A nanobody against a gammaproteobacterial cytochrome c

The surface this nanobody covers is a mostly helical face of cytochrome c from Gammaproteobacteria. It offers exposed aromatic rings mixed with polar and charged side chains, and the binder meets it with its three CDR loops and part of its framework.

The target sequence: MMSARTCLLMLVGFVLTVSQAAELEPELRVKQLMNGIITPATNTIWGAYQLETDAQWQELENAAYAVIGAANLLAIGGSAEGEAEAASTEQWQEFNAQMLAASRQVLAAVAARDEEALSDIGNNALYPPCEGCHQQFQNQ

The starting nanobody: EVQLVESGGGLVQAGGSLRLSCVASGITDNQIVLAWYRQPPGNERDWVATILPRGSVYADSVKGRFTVSRDNAKNTLYLQMNSLEPEDTATYYCWDYAHDIWGQGTLVTVSS

Predicted starting complex, target first:
């Protein structure tokens, strides 16, 4: 009689502890993520001009990878006060999704070696979500 | 340290033109994206235009009337404003994307 009731109580306790281990916490402030990853990568994409070598195209591909990875990190916000709450908003998620989508377009332009498309994507797909997020969430 | 100084603001009649300048000083190596914003009296700061290495992007309200340009040799961003309207009255600021630095602003007043 004692063994079946004891096993049930232990299983309930074990399930609760497993649930907490799956959550990610932001390690970086948004400004650190901007300065360390997003800004250098977007500057590389916008600075792309007179592309002549495979190494130049590879650098752009790697910059797009960096923005995609940073977009995944931005989805949970940042470690500074209020940044995780800001990331829970629909506006933050919408701007972040637009940046991610623009980075996929960069990869497509790189695969096609299409410098004109790359310039258009940088100006008209990548920049607008950067502006929108900064307008709404940066203190001005 | 990067600093931005705007100039060229003033009083102009509706339909007139004005050219603003923003001079950058300090270490500007990563300064490849620059923008103009404006703050109308009693209102929030609004985006106007941004220059990127391969082109420019404009707010709908100024497209076709305003032109942003850049002289890298002088570290100077320009805003040419044509067909000015009273709604363009604001303090105009330049902004450096990479450094997150603002100028102190220059006032533009458009009289009807």
């Amino acid at each position: 009689m004692m063994s079946a009731r004891t096993c049930l109580l232990m299983l309930v306790g074990f399930v609760l502890t497993v649930s907490q281990a799956a959550e990610l916490e932001p390690e970086l402030r948004v400004k650190q993520l901007m300065n360390g990853i997003i800004t250098p990568a977007t500057n590389t994409i916008w600075g792309a001009y007179q592309l002549e070598t495979d190494a130049q195209w590879q650098e752009l591909e790697n910059a797009a990878y960096a923005v995609i990875g940073a977009a995944n990190l931005l989805a949970i916000g940042g470690s500074a006060e209020g940044e995780a709450e800001a990331a829970s908003t629909e506006q933050w998620q919408e701007f972040n999704a637009q940046m991610l989508a623009a980075s996929r377009q960069v990869l497509a332009a790189v695969a096609a070696r299409d410098e004109e498309a790359l310039s258009d994507i940088g100006n008209n797909a990548l920049y607008p979500p950067c502006e929108g997020c900064h307008q709404q969430f940066q203190n001005q | 340290e990067v600093q931005l100084v705007e100039s060229g603001g003033g009083l102009v009649q509706a339909g007139g033109s004005l050219r603003l300048s923003c001079v950058a000083s300090g270490i500007t190596d990563n300064q490849i994206v620059l923008a103009w914003y404006r703050q109308p009296p009693g209102n929030e700061r609004d985006w106007v235009a941004t220059i990127l290495p391969r082109g420019s992007v404009y707010a709908d309200s100024v497209k076709g009337r305003f032109t942003v340009s850049r002289d890298n040799a002088k570290n100077t961003l320009y805003l040419q404003m044509n067909s000015l309207e009273p709604e363009d009255t604001a303090t105009y600021y330049c902004w450096d994307y990479a450094h997150d630095i603002w100028g102190q602003g220059t006032l533009v007043t458009v009289s009807s």

Residues are numbered sequentially along each chain, not by an antibody scheme. All structures and outcomes here are computed rather than measured, so any statement about binding is a prediction from a modelled interface.

At the outset, the binder's CDR1 rests I32 on target N43 and V33 on target W46. CDR2 spreads across target W46, G47, S119, N123 and Y127, while CDR3 reaches target T39, T42, W46, H134 and Q138. From the framework, Y37 hydrogen-bonds to target E131, and W47 leans on target Y127 and E131. Each mutant is compared with the parent sequence, meaning the best design so far. Edits always refer to the binder.

Mutant 1. We begin with L52F in CDR2 and Y97W in CDR3. L52 lies against target W46, N123 and Y127, while Y97 touches target T39, W46 and H134 and hydrogen-bonds to T42. The calculation favors this mutant, and both edits enter the parent sequence. F52 keeps the leucine's partners. W97 gives up target T39 and T42 but holds W46 and H134 and adds Y127 and C130, and binder R54 gains a salt bridge to target E116. Larger rings plausibly cover this aromatic patch better, though we cannot divide the credit between them.

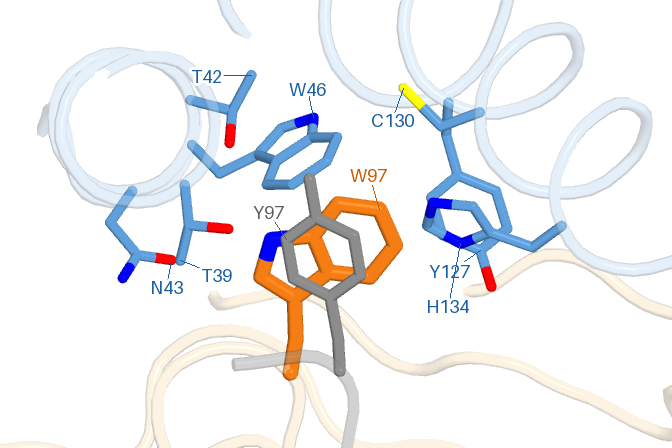
Y97W, with the old side chain in gray, the new one in orange and target residues, including W46, Y127, C130 and H134, in blue. The close-ups each come from a single predicted structure, whose polar contacts are dashed; the text goes by what most predictions agree on, which may be fewer bonds.

Mutant 2. Next come I32T in CDR1 and F52L. In the parent, I32 contacts target N43, W46 and G47, and F52 contacts target W46, N123 and Y127. The mutant scores below the parent. T32 finds no lasting partner, L52 touches the same residues as the phenylalanine, and binder R54 loses its salt bridge to target E116. Small gains elsewhere, binder P53 on target G47 and binder D100 on target K31, do not compensate. Reduced nonpolar bulk at either edited position may be the cost.

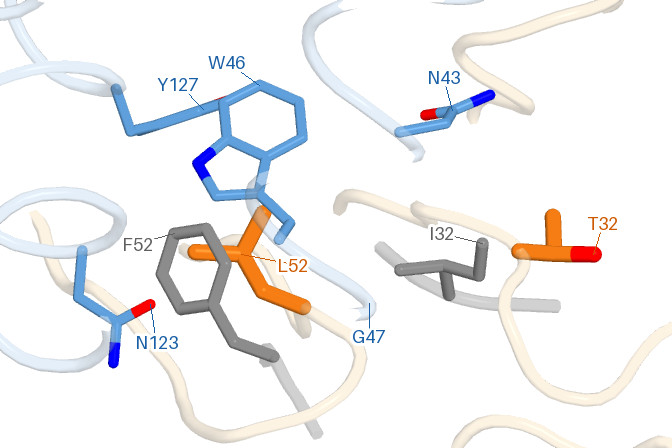
F52L and I32T, with target N43, W46, G47, N123 and Y127.

Mutant 3. Here I32V and F52L are joined by P53Y. I32 and F52 have the partners just described, and P53, in CDR2, sits on target W46. By the score, the result is inferior. V32 retains only target W46, L52 loses target Y127, and Y53 lies against target G47 and Y49 instead of W46. Thinner coverage of the central rings is a possible reason, but reverting position 52 could account for both this decline and the previous one.

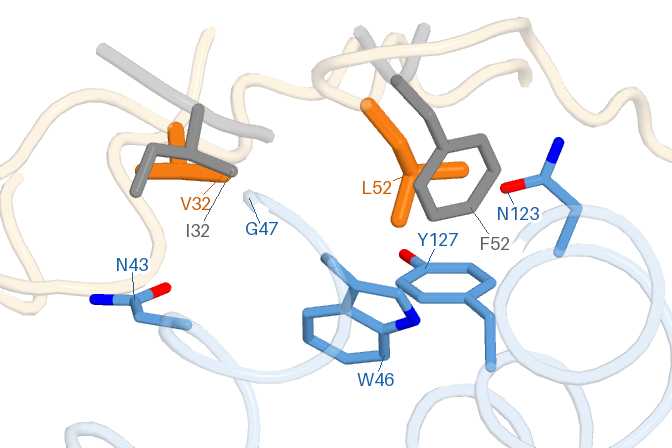
F52L and I32V beside target N43, W46, G47, N123 and Y127.

Mutant 4. Now take T50N and D100P. T50, in CDR2, both rests on target Y127 and hydrogen-bonds to it, whereas D100, in CDR3, only grazes target K31. The pair is predicted to diminish binding sharply. The nanobody can no longer be placed reliably, so there are no new contacts to read. Asparagine may not reproduce threonine's compact fit to the tyrosine, or proline may distort CDR3.

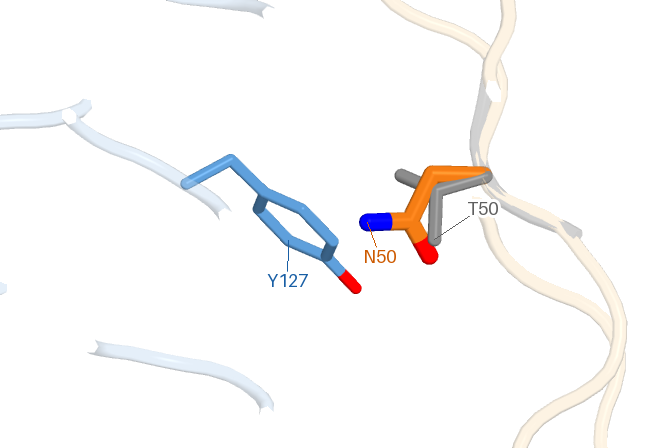
T50N laid onto the parent's pose, next to target Y127.

Mutant 5. The edits are R54Q and D100V. R54, in CDR2, lies along target Y49, forms a salt bridge with E116 and has a backbone hydrogen bond with N123; D100 brushes target K31. The calculation strongly disfavors the mutant and settles on no dependable arrangement. Each edit removes a charge near an opposite charge on the target, so lost electrostatic attraction is a reasonable guess.

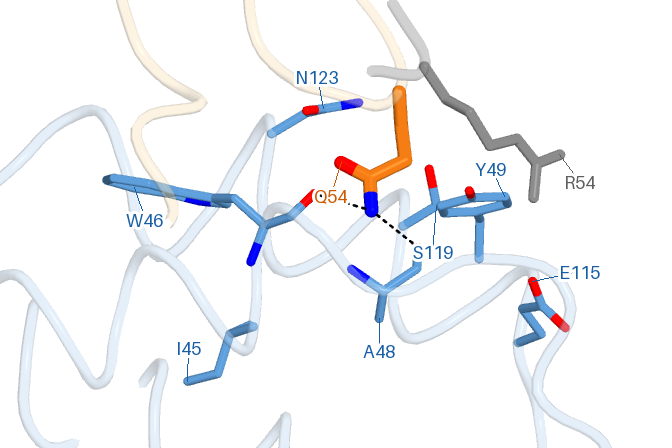
R54Q, with target residues including W46, Y49, E115, S119 and N123.

Mutant 6. F52T and G55N both fall in CDR2. F52 spans target W46, N123 and Y127, and G55 makes only glancing contact with target N123. The modelled interaction gets much weaker, and the binder's position becomes uncertain. Threonine is probably too small to cover both target rings. Glycine also permits backbone angles that most residues find costly, so the loop's shape may suffer too.

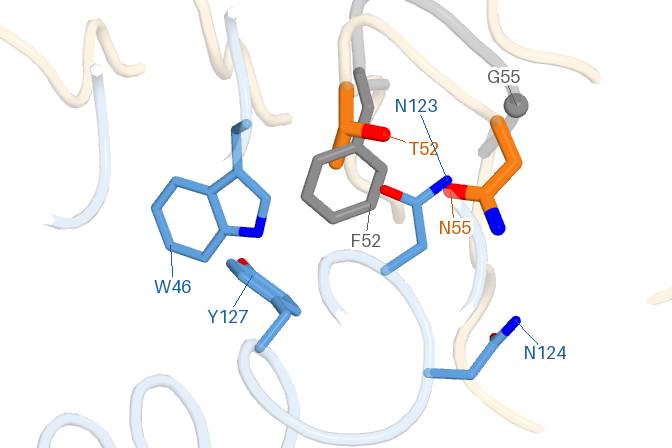
F52T and G55N overlaid on the parent's pose, with target W46, N123, N124 and Y127.

Mutant 7. This is a single edit, V57I, at a CDR2 position where valine touches target Y127. It is predicted to boost binding, and I57 joins the parent sequence. The isoleucine has the same partner, but its extra carbon presumably fits more snugly against the ring. Because nothing else changes, the credit belongs to this edit.

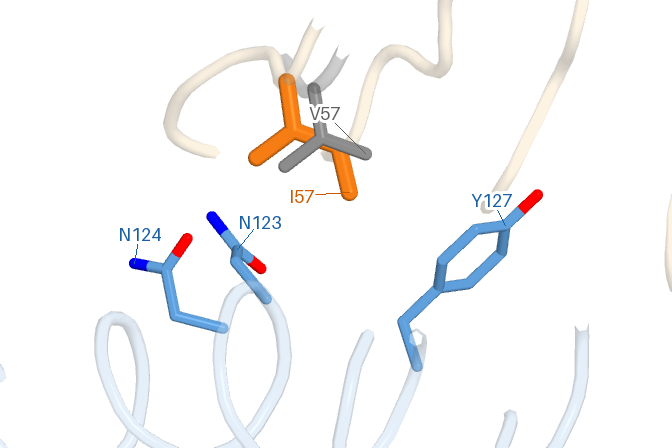
V57I near target N123, N124 and Y127.

Mutant 8. Consider F52Y with W97M. F52 lies on target W46, N123 and Y127, and W97 on target W46, Y127, C130 and H134. This mutant scores far below the parent, with no trustworthy model of the complex. A flexible methionine may be a poor substitute for the broad indole, and the added hydroxyl at 52 may lack room or a partner.

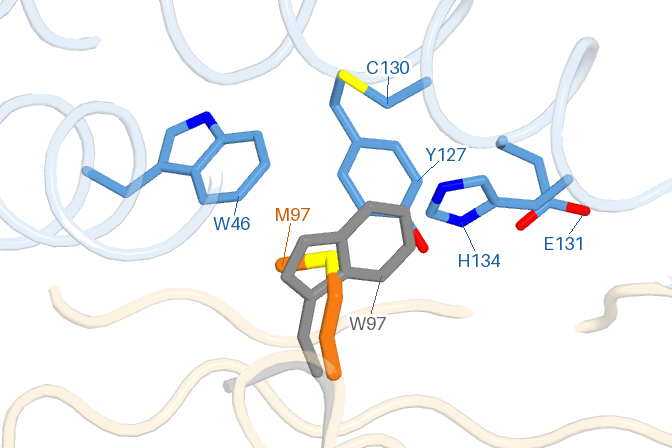
W97M placed on the parent's pose, among target W46, Y127, C130, E131 and H134.

Mutant 9. T50S, F52V and I57K alter residues that all touch target Y127. T50 also hydrogen-bonds to it, and F52 extends to target W46 and N123. The combination is heavily disfavored by the calculation, and its placement is unreliable. Two side chains shrink and the third acquires a charge, which likely dismantles the nonpolar cover over the tyrosine.

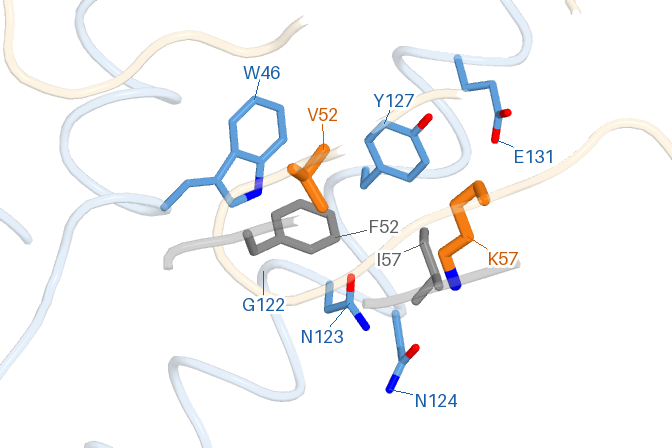
F52V and I57K, with target residues including W46, N123, Y127 and E131.

Mutant 10. We turn to Q31M and I32L in CDR1, with A98S in CDR3. Q31 has no persistent partner, I32 touches target N43 and W46, and A98 skims target T39 and N43. The modelled interaction gets stronger, and all three edits are carried forward. M31 still makes no regular contact and L32 keeps only target N43, but S98 now hydrogen-bonds to that asparagine. Binder W97 lets go of target Y127 while gaining M34 and a hydrogen bond to T42. The serine's hydroxyl and the resettled tryptophan are plausible contributors, although no edit is tested alone.

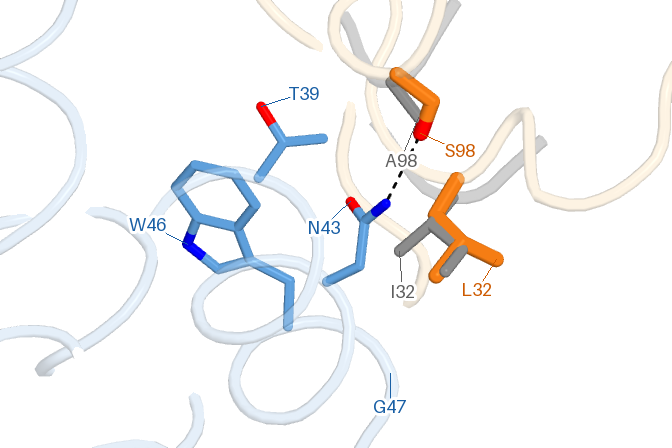
I32L and A98S, with target T39, N43, W46 and G47.

Mutant 11. P53F is paired with I57T. P53 rests on target W46, and I57 on target N123 and Y127. The mutant is far inferior by the score. F53 touches target Y49 instead of W46, and T57 is only in marginal contact with target N123, N124 and Y127. A smaller, more polar residue at 57 probably loosens the fit that isoleucine provides, though the ring at 53 may contribute.

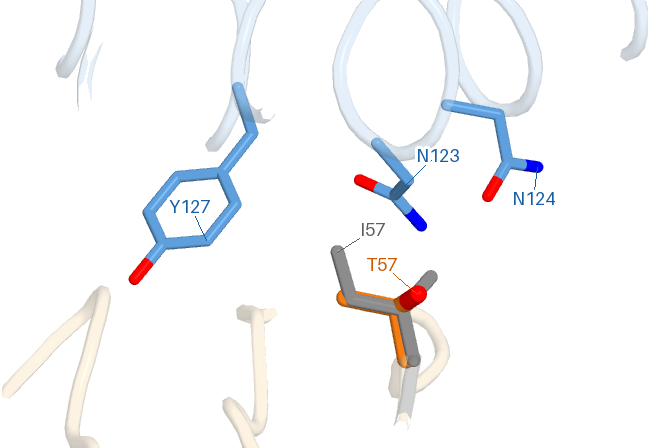
I57T beside target N123, N124 and Y127.

Mutant 12. Here we have G55R and D100N. G55 just reaches target N123, while D100, in the current parent, forms a salt bridge with target K31 and a hydrogen bond with Q138. The predicted effect is to diminish binding greatly, and no reliable complex emerges. Asparagine keeps roughly the aspartate's shape but cannot form the salt bridge. Arginine, meanwhile, could crowd or strain the loop at the glycine.

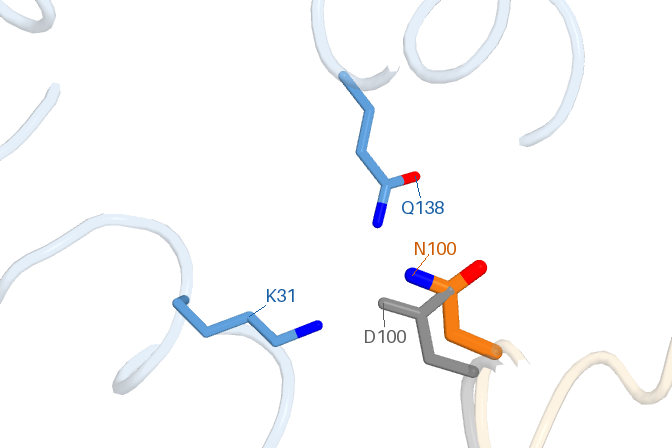
D100N, with target K31 and Q138.

Mutant 13. F52M accompanies I57T. F52 covers target W46, N123 and Y127, and I57 shares the latter two. The mutant scores well below the parent, by a large margin. Yet M52 keeps the phenylalanine's partners, and T57 still touches target Y127. Binder W97 trades target M34 for Y127, and framework D46 and W47 even gain hydrogen bonds to target Q135. These contacts do not explain so large a drop, although T57 has now appeared in two steep declines.

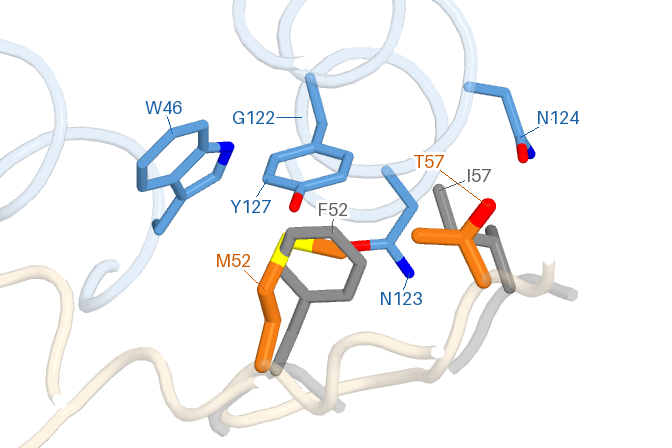
F52M and I57T, with target W46, G122, N123, N124 and Y127.

Mutant 14. The edits are P53L and W95A. P53 sits on target W46, and W95, in CDR3, lightly brushes target Y127 and H134. The mutant is superior by the score and becomes the parent sequence. L53 lies against target G47 and Y49, and A95 has no regular partner. Binder L32 shifts from target N43 to W46, binder Y37 settles against target E131, and binder W97 gains target T39. Hydrogen bonds from binder R45 to target Q135 and from W97 to target T42 disappear. Tyrosine and phenylalanine at 53 also reached target Y49, in lower-scoring mutants, so that contact alone guarantees nothing. Leucine may fit better, or removing the bulky W95 may let its neighbours settle.

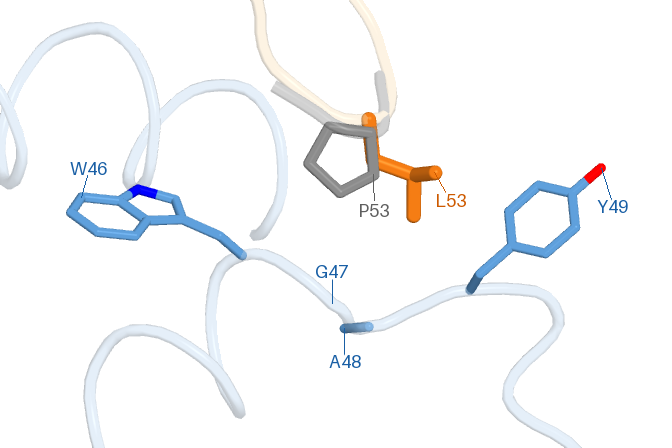
P53L next to target W46, G47, A48 and Y49.

Mutant 15. F52E and G55D change the phenylalanine lying on target W46, N123 and Y127 and the glycine at the edge of target N123. The modelled interaction becomes far weaker, leaving the binder without a well-defined position. Burying a carboxylate against aromatic rings is likely to be costly, and the glycine is lost as well.

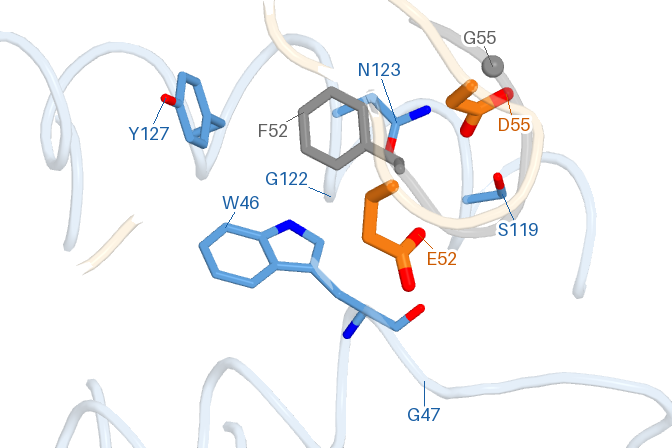
F52E and G55D superimposed on the parent's pose, with target residues including W46, S119, N123 and Y127.

The best design overall is mutant 14, which carries Q31M, I32L, L52F, P53L, V57I, W95A, Y97W and A98S. It scores far above the starting nanobody, and its interface is modelled with confidence.

Its sequence: EVQLVESGGGLVQAGGSLRLSCVASGITDNMLVLAWYRQPPGNERDWVATIFLRGSIYADSVKGRFTVSRDNAKNTLYLQMNSLEPEDTATYYCADWSHDIWGQGTLVTVSS

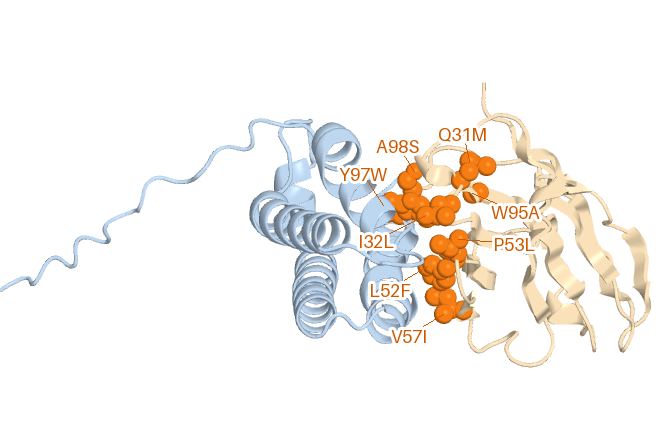
The whole final complex, with the target in pale blue, the binder in pale orange and side chains that differ from the start as orange spheres.

So what does this target want? The predictions favor close, largely nonpolar coverage of its W46 and Y127. Binder F52 spans both rings, supported by L32 and V33 on the tryptophan and by W47, the hydrogen-bonding T50 and I57 on the tyrosine. Isoleucine over valine at 57 is the one preference established by a lone edit. Binder L53 extends the cover to target G47 and Y49. At 97 the predictions favor a large aromatic, with tryptophan lying among target M34, T39, T42, W46, C130 and H134 and hydrogen-bonding to N43.

Around this core, the favored design uses matching polar groups. Binder R54 pairs with target E115 in the final model, having paired with E116 earlier, and binder D100 pairs with target K31. Binder Y37 and H99 hydrogen-bond to target E131, binder E44 to target Q140, and the small S98 has a backbone hydrogen bond with target Q138.

The predictions argue against small, polar or charged residues at 52, threonine or lysine at 57, and methionine at 97. They also favor leaving T50, R54, G55 and D100 in place. Each of those warnings comes from combined edits, so it is a caution about that position rather than a verdict on a single substitution.